# Mutating an antibody Fv against a helix-turn-helix regulator

The starting design is an antibody Fv modelled against a helix-turn-helix transcriptional regulator from Lactobacillales.

Target: MNKYRVAELRKKRGWTQEVLAEKANITVRTIQRIENGTDVSLDTLASISNALLVPVSELFERIDEEAKEVEIMDMSKTAYSTEI

Starting design: VH: EVQLQESGPSLVKPSQTLSLTCSVTGDSVSSLLWSWIRKFPGNKLEYMGYILDERSIFYHPSLKSRISITRDTSKNQYYLQLNSVTTEDTATYYCARGLLDYWGQGTSVTVSS VL: DIVLTQSPATLSVTPGDSVSLSCRASQSIVNLLHWYQQKSHESPRLLIKYATQSVSGIPSRFSGSGSGTDFTLSINSVETEDFGMYFCQQSLTKSMTFGGGTKLEIK

Modelled complex:
């Protein structure tokens, strides 16, 4: 089971990986890696959520919705703390 | 051009169910995310929830026991039901597309005896 | 929930002034912050998306800046049609939230 549901959401819109990459302003290779389950930064997830017009938490496969919300909140806190 | 229009009662009695319809033209309710938002007296906005599809529906936790969002793709409409209303549910209700780039004009709902 | 704190609550200005409206998030929301204008008896209108991106049909005097937790909406040379409420909203989480709003009013 893939960690992300990006392929599902992209296909519902009838988009190729190239179309999603263009709309998210990221590379097709990055889309391919995400759809194969490779972990990516919160910034990359934000770019994809912008293109798909869904909250970042909808990009995650529905294994434990509360745990995914907490993970996203923790990623946000860690990224902010590191950059400061 | 995408247009959204709310419809439903303007007055609802306490303990009853508020039912609103959002009619959409210029886009399909089967694509993208479709939201309900309300504005209370005093200009406070509350995001109530959304439907993405029948397996991806979000309800704000404070409303989760009372709220239902559904859609009818054949009519290109989506719906809000809010059960057991009180005067605290008096607000202007909006439907909106996606991450809120298109809004309906709003419908004022008063909950009163 | 992620709390968005808008300041000031009210901003009184003369047409022609340039102003800045603040929105601060209780934790980083990356660039997933959007600005809306709501005039009396109208629905909200999207002004700026994803912190800094312009929206088609919105006057160029509106611009957005910031990332992470601190965001600003700037209005260069306020016009009389700009008076009303301004809200920020985050889209990082499913439990999307709005700020409390800033009222822009004529001095």
């Amino acid at each position: 089971m893939n960690k992300y549901r990006v392929a599902e959401l992209r296909k519902k819109r009838g988009w190729t990986q190239e179309v999603l990459a263009e709309k998210a302003n990221i590379t097709v290779r990055t889309i391919q890696r995400i759809e194969n389950g490779t972990d990516v930064s919160l910034d990359t997830l934000a770019s994809i959520s912008n293109a798909l017009l869904v909250p970042v938490s909808e990009l995650f496969e529905r294994i434990d919705e509360e745990a995914k919300e907490v993970e996203i909140m923790d990623m946000s806190k860690t990224a902010y703390s590191t950059e400061i | 051009e995408v247009q959204l229009q709310e419809s439903g009662p303007s007055l609802v009695k306490p303990s009853q169910t508020l039912s609103l319809t959002c009619s959409v033209t210029g886009d399909s309710v089967s694509s993208l995310l479709w939201s309900w938002i309300r504005k209370f007296p005093g200009n406070k906005l509350e995001y109530m929830g959304y439907i993405l599809d029948e397996r991806s529906i979000f309800y704000h936790p404070s409303l989760k026991s009372r709220i239902s969002i559904t859609r009818d793709t054949s009519k290109n409409q989506y719906y809000l039901q809010l059960n057991s209303v009180t005067t605290e549910d008096t607000a202007t209700y909006y439907c909106a597309r996606g991450l809120l780039d298109y809004w309906g004009q709003g419908t004022s709902v008063t909950v009163s005896s | 929930d992620i709390v968005l704190t808008q300041s000031p609550a009210t901003l009184s200005v003369t047409p022609g002034d340039s102003v800045s409206l603040s929105c601060r998030a209780s934790q980083s929301i990356v660039n997933l912050l959007h600005w809306y204008q709501q005039k009396s008896h109208e629905s909200p209108r999207l002004l700026i998306k994803y912190a800094t991106q312009s929206v088609s049909g919105i006057p160029s005097r509106f611009s957005g800046s910031g990332s992470g937790t601190d965001f600003t909406l700037s209005i260069n040379s306020v016009e009389t049609e700009d008076f009303g409420m301004y809200f920020c909203q985050q889209s990082l989480t499913k439990s999307m939230t709005f700020g409390g709003g800033t009222k822009l009013e004529i001095k």

Numbering is sequential along each chain, and residues without a VH or VL label belong to the target. All structures and binding changes here are computed predictions, with no laboratory measurement behind them.

VH lies over the target loop formed by L53, V54 and P55, and its CDR-H2 reaches K12 and E58. In VL, CDR-L1 touches the helices carrying A46 and M73, while CDR-L3 runs alongside V56 and S57. Each variant is compared with the reference, the best design so far.

## 1. VL position 92

Changing L to M at position 92 of VL leaves a predicted binder of about equal strength, so the reference stands. Both residues pack against V56 and I72 and hydrogen-bond to V56, backbone to backbone. Methionine also reaches L42, without evident benefit.

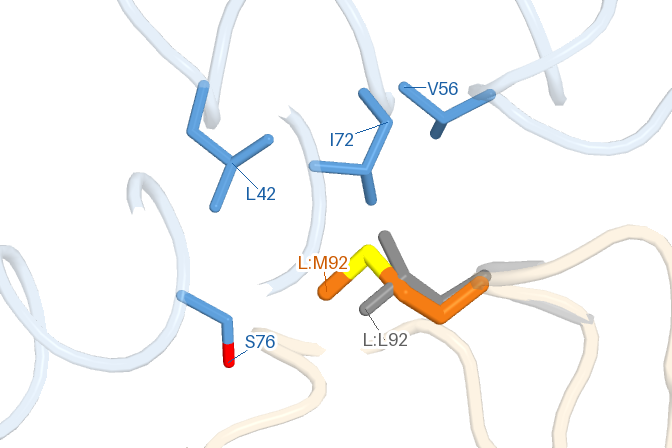
VL L to M at position 92 near L42, V56 and I72, with the old side chain gray, the new one orange and target residues blue. The close-ups each come from a single predicted structure, whose polar contacts are dashed; the text goes by what most predictions agree on, which may be fewer bonds.

## 2. VL position 94

Modelling suggests that with K to S at position 94 of VL, the binder gains greatly in affinity. This becomes the reference. Lysine forms salt bridges with E58 and E65, whereas serine hydrogen-bonds to S57 and E65. Elsewhere, VH L52 now meets E58, and VH F58 meets E65. A small polar residue may let the surfaces settle together, outweighing the lost charge pairing.

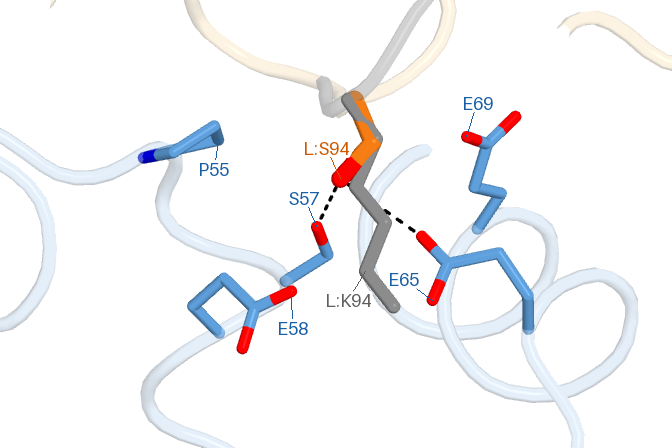
VL K to S at position 94, near S57, E58 and E65.

## 3. VH position 50

Y to P at position 50 of VH presumably makes binding far inferior to that of the reference. Tyrosine rests against P55 and E58 and hydrogen-bonds to E58. Proline, short and without a hydroxyl, keeps no steady hold on the target.

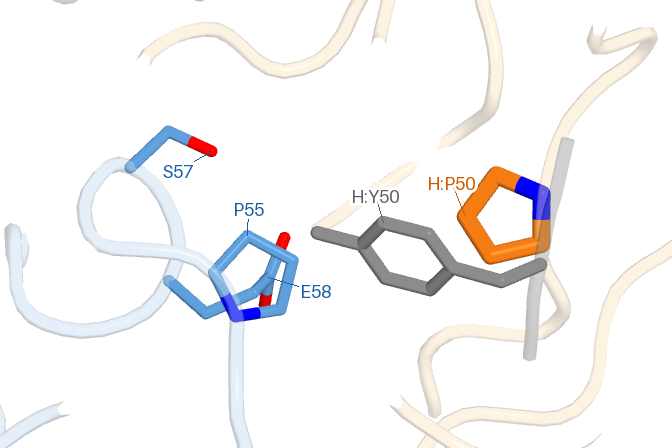
VH Y to P at position 50, near P55 and E58.

## 4. VL position 94

The variant with S to E at position 94 of VL shows poorer predicted binding and is dropped. Glutamate touches S57 but gives up serine's hydrogen bonds. Its negative charge lies near E58 and E65, which probably repel it.

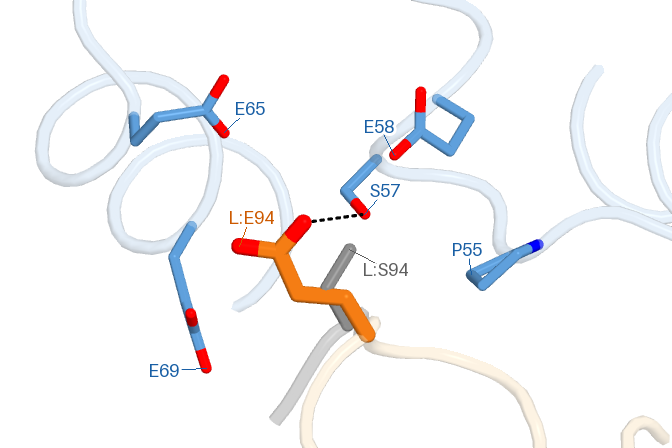
VL S to E at position 94, near S57, E58 and E65.

## 5. VL position 93

In this model, T to L at position 93 of VL appears to improve binding, and the mutation is kept. Threonine only grazes P55, E69 and I72, while leucine packs against E69, I72 and M73. Better nonpolar contact with this helix plausibly outweighs the loss of the hydrogen bond from VL S94 to E65.

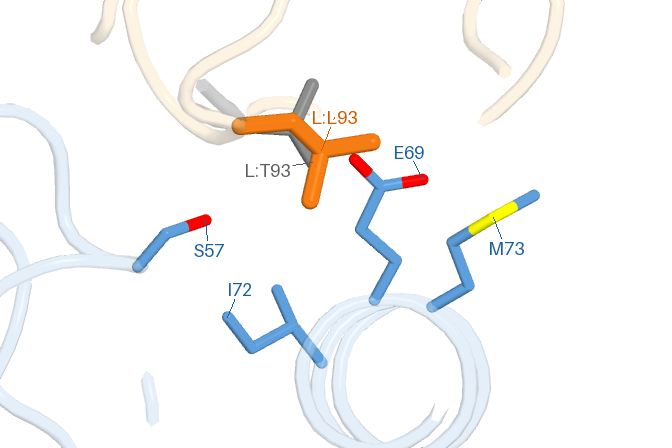
VL T to L at position 93, near E69, I72 and M73.

## 6. VL positions 27 and 91

Together, Q to L at position 27 and S to Y at position 91 of VL are predicted to strengthen binding, giving a new reference. Leucine stays against M73 but lacks glutamine's hydrogen bonds to S76 and the M73 backbone. Position 91 trades a backbone hydrogen bond with V56 for a hydrogen bond to N50. VL N31 also bonds to N50, and VL S94 regains E65. Neither mutation can be credited separately.

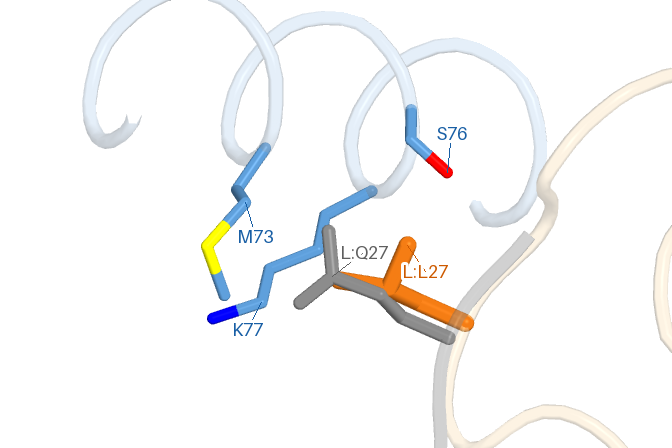
VL Q to L at position 27, near M73, S76 and K77.

## 7. VL position 95

S to N at position 95 of VL leaves an equally good predicted binder, and serine stays. Serine hydrogen-bonds to E69 through backbone and side chain, while asparagine hardly reaches it. A backbone bond gained between VL L92 and S57 may compensate.

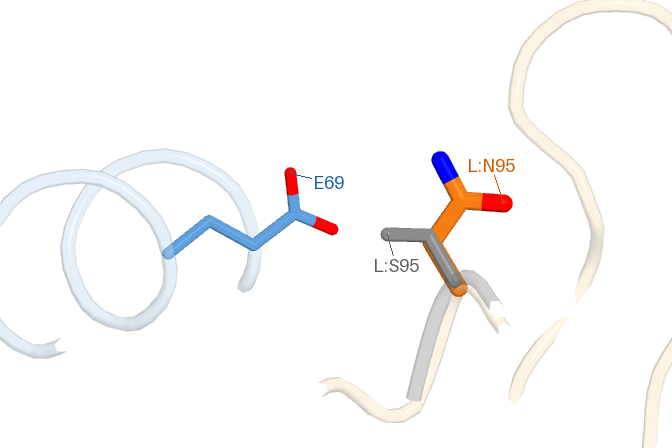
VL S to N at position 95, near E69.

## 8. VH position 32 and VL position 93

With L to D at position 32 of VH and L to T at position 93 of VL, modelled affinity is roughly retained, so the reference is unchanged. Aspartate loses leucine's contact with L53. Threonine keeps E69 and I72 but loses M73, which VL I2 picks up. The mutations may offset each other, or VL L93 may matter less in this background.

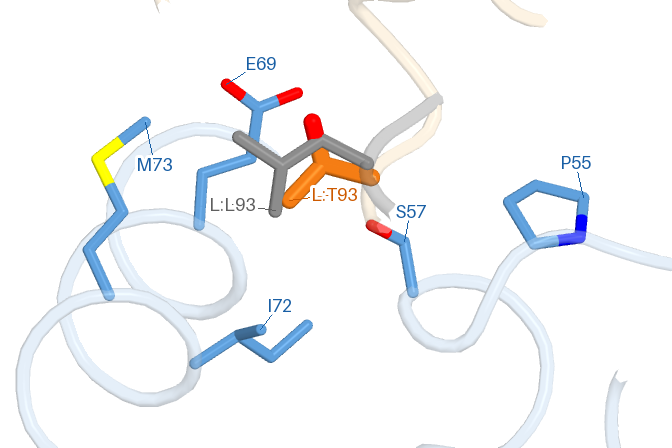
VL L to T at position 93, near E69, I72 and M73.

## 9. VH position 50 and VL position 95

Combining Y to I at position 50 of VH with S to T at position 95 of VL presumably makes the binder far inferior to the reference. Isoleucine loses P55 and merely brushes E58, while threonine retains a hydrogen bond to E69. Tyrosine's removal is the likelier cause, although the pair cannot establish this.

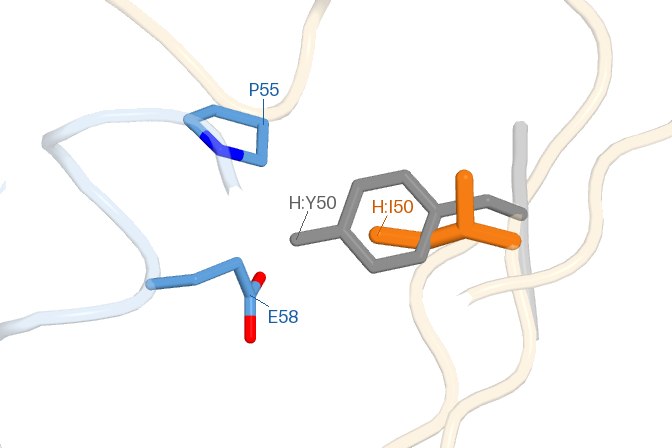
VH Y to I at position 50, near P55 and E58.

## 10. VL position 94

The variant with S to D at position 94 of VL shows much poorer predicted binding and is set aside. Aspartate hydrogen-bonds to S57 but loses serine's bond to E65. Like glutamate, it brings negative charge close to E58 and E65, again suggesting repulsion.

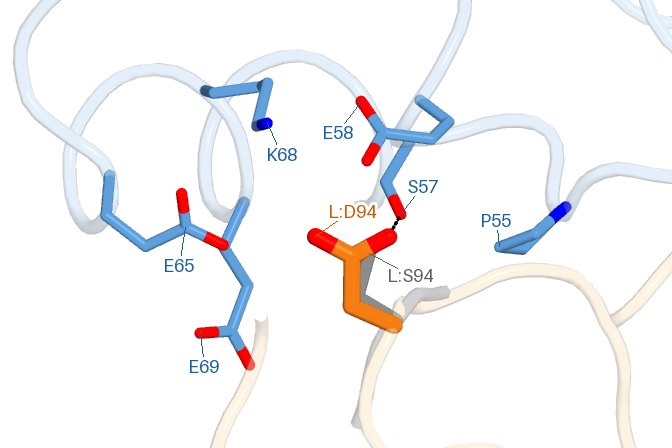
VL S to D at position 94, near S57, E58 and E65.

## 11. VH position 50

In the model, Y to D at position 50 of VH appears to worsen binding, so tyrosine remains. Aspartate makes no lasting contact in place of tyrosine's hold on P55 and E58. New hydrogen bonds from VL L92 and VL S94 to S57 may soften the loss.

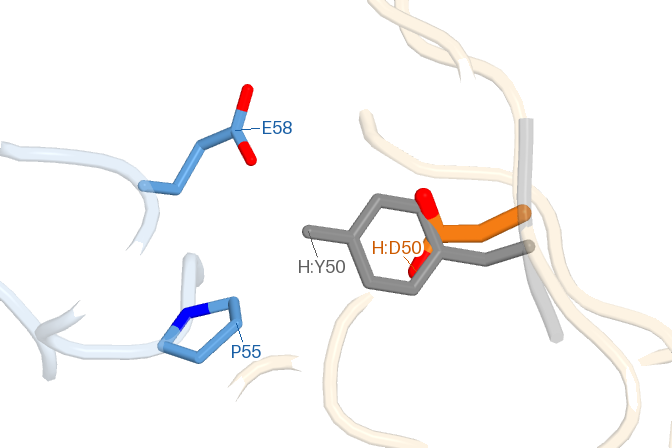
VH Y to D at position 50, near P55 and E58.

## 12. VH position 50

Y to K at position 50 of VH is predicted to weaken binding sharply and is not kept. Lysine still touches P55 and E58 and replaces the hydrogen bond with a salt bridge. However, VH L32 loses L53, and VH L33 loses P55. A flexible charged chain may support this region less well than a rigid ring.

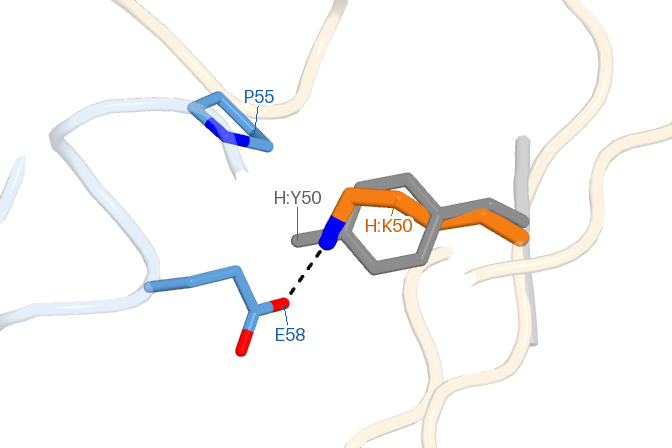
VH Y to K at position 50, near P55 and E58.

## 13. VL position 94

S to P at position 94 of VL leaves a much weaker predicted binder, and the reference holds. Proline touches S57, but with neither a backbone NH nor a hydroxyl, it loses the bonds to S57 and E65. Hydrogen bonds from VL L92 to V56 and from VL S95 to E69 also vanish, suggesting a disturbed loop.

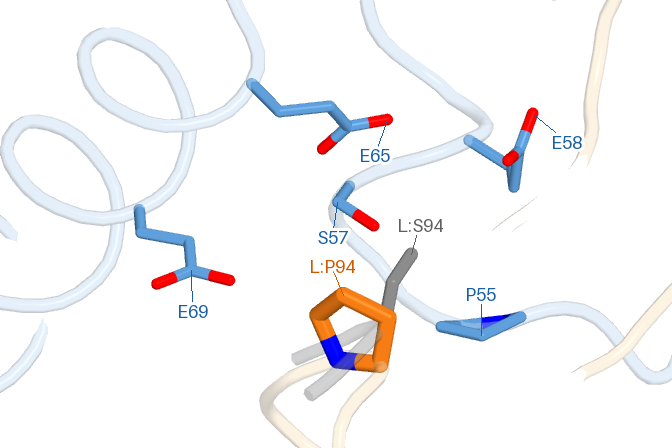
VL S to P at position 94, near S57, E58 and E65.

## 14. VL position 50

Modelling suggests that with Y to E at position 50 of VL, the binder retains about the same affinity. The reference stays. Both side chains lie against N50, so this contact apparently needs no aromatic ring.

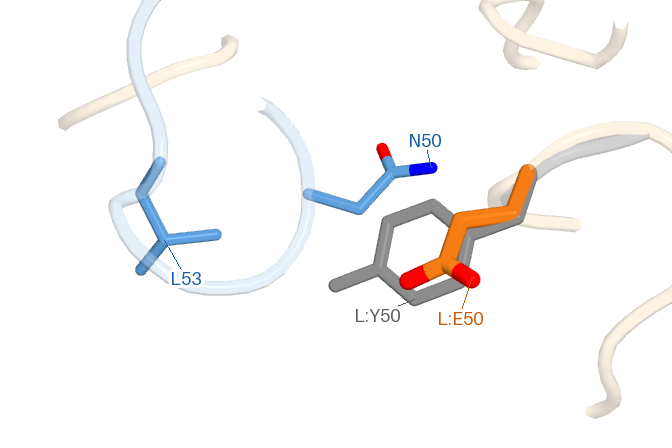
VL Y to E at position 50, near N50 and L53.

## 15. VL position 27

L to D at position 27 of VL presumably makes binding far inferior to that of the reference. Aspartate still touches M73, but VL V30 loses D43, VL N31 loses N50, and VH L99 loses V54. Glutamine and leucine are both uncharged, so placing a charge against methionine may unsettle the fit.

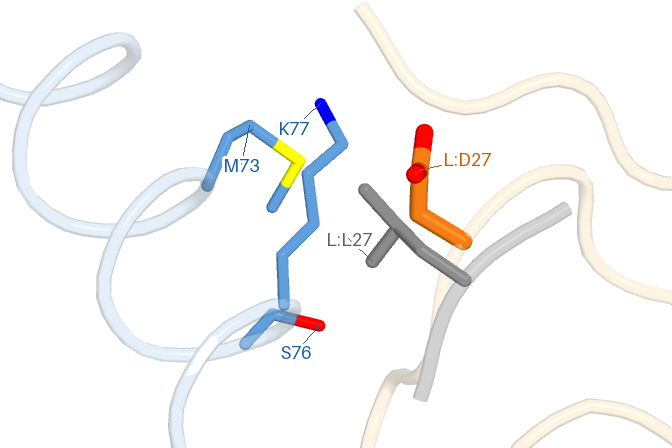
VL L to D at position 27, near M73, S76 and K77.

## 16. VL position 32

The variant with L to M at position 32 of VL shows essentially unchanged predicted binding and is not adopted. Methionine keeps leucine's contact with A46 and adds V56, suggesting that either hydrophobic residue serves.

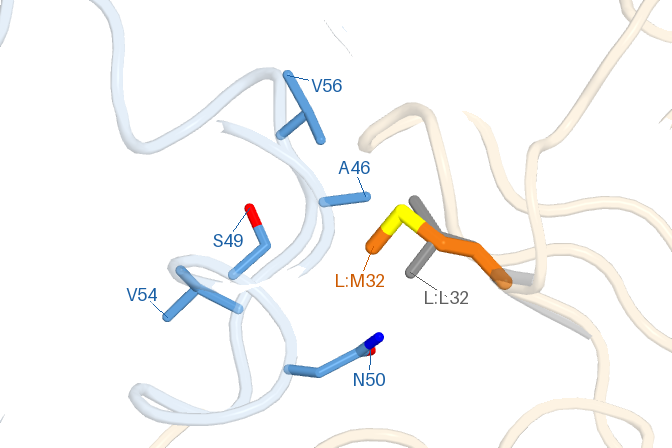
VL L to M at position 32, near A46 and V56.

## What the predictions favor

The best design is variant 6, with a confidently modelled interface and far better predicted binding than the start. Its mutations all lie in VL: Q to L at position 27, S to Y at position 91, T to L at position 93 and K to S at position 94.

Final design: VH: EVQLQESGPSLVKPSQTLSLTCSVTGDSVSSLLWSWIRKFPGNKLEYMGYILDERSIFYHPSLKSRISITRDTSKNQYYLQLNSVTTEDTATYYCARGLLDYWGQGTSVTVSS VL: DIVLTQSPATLSVTPGDSVSLSCRASLSIVNLLHWYQQKSHESPRLLIKYATQSVSGIPSRFSGSGSGTDFTLSINSVETEDFGMYFCQQYLLSSMTFGGGTKLEIK

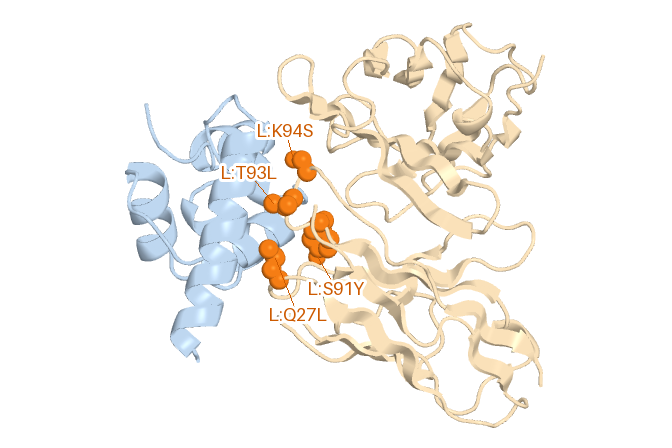
The final complex, with the target pale blue, the binder pale orange and side chains that differ from the start as orange spheres.

The predictions favor tyrosine at VH position 50, where it both covers P55 and hydrogen-bonds to E58. At VL position 94 they favor serine, small and neutral, bonding to S57 and E65. Lysine does worse at both sites despite forming salt bridges.

Against I72 and M73, they favor hydrophobic side chains: leucine or methionine at VL position 92 and, less certainly, leucine at VL position 93. Leucine at VL position 27 and tyrosine at VL position 91, facing N50, are supported as a pair. VL positions 32, 50 and 95 tolerate the single mutations tried.

The changes to avoid, by these predictions, are replacing VH Y50, putting an acidic residue or proline at VL position 94, and placing aspartate against M73 at VL position 27.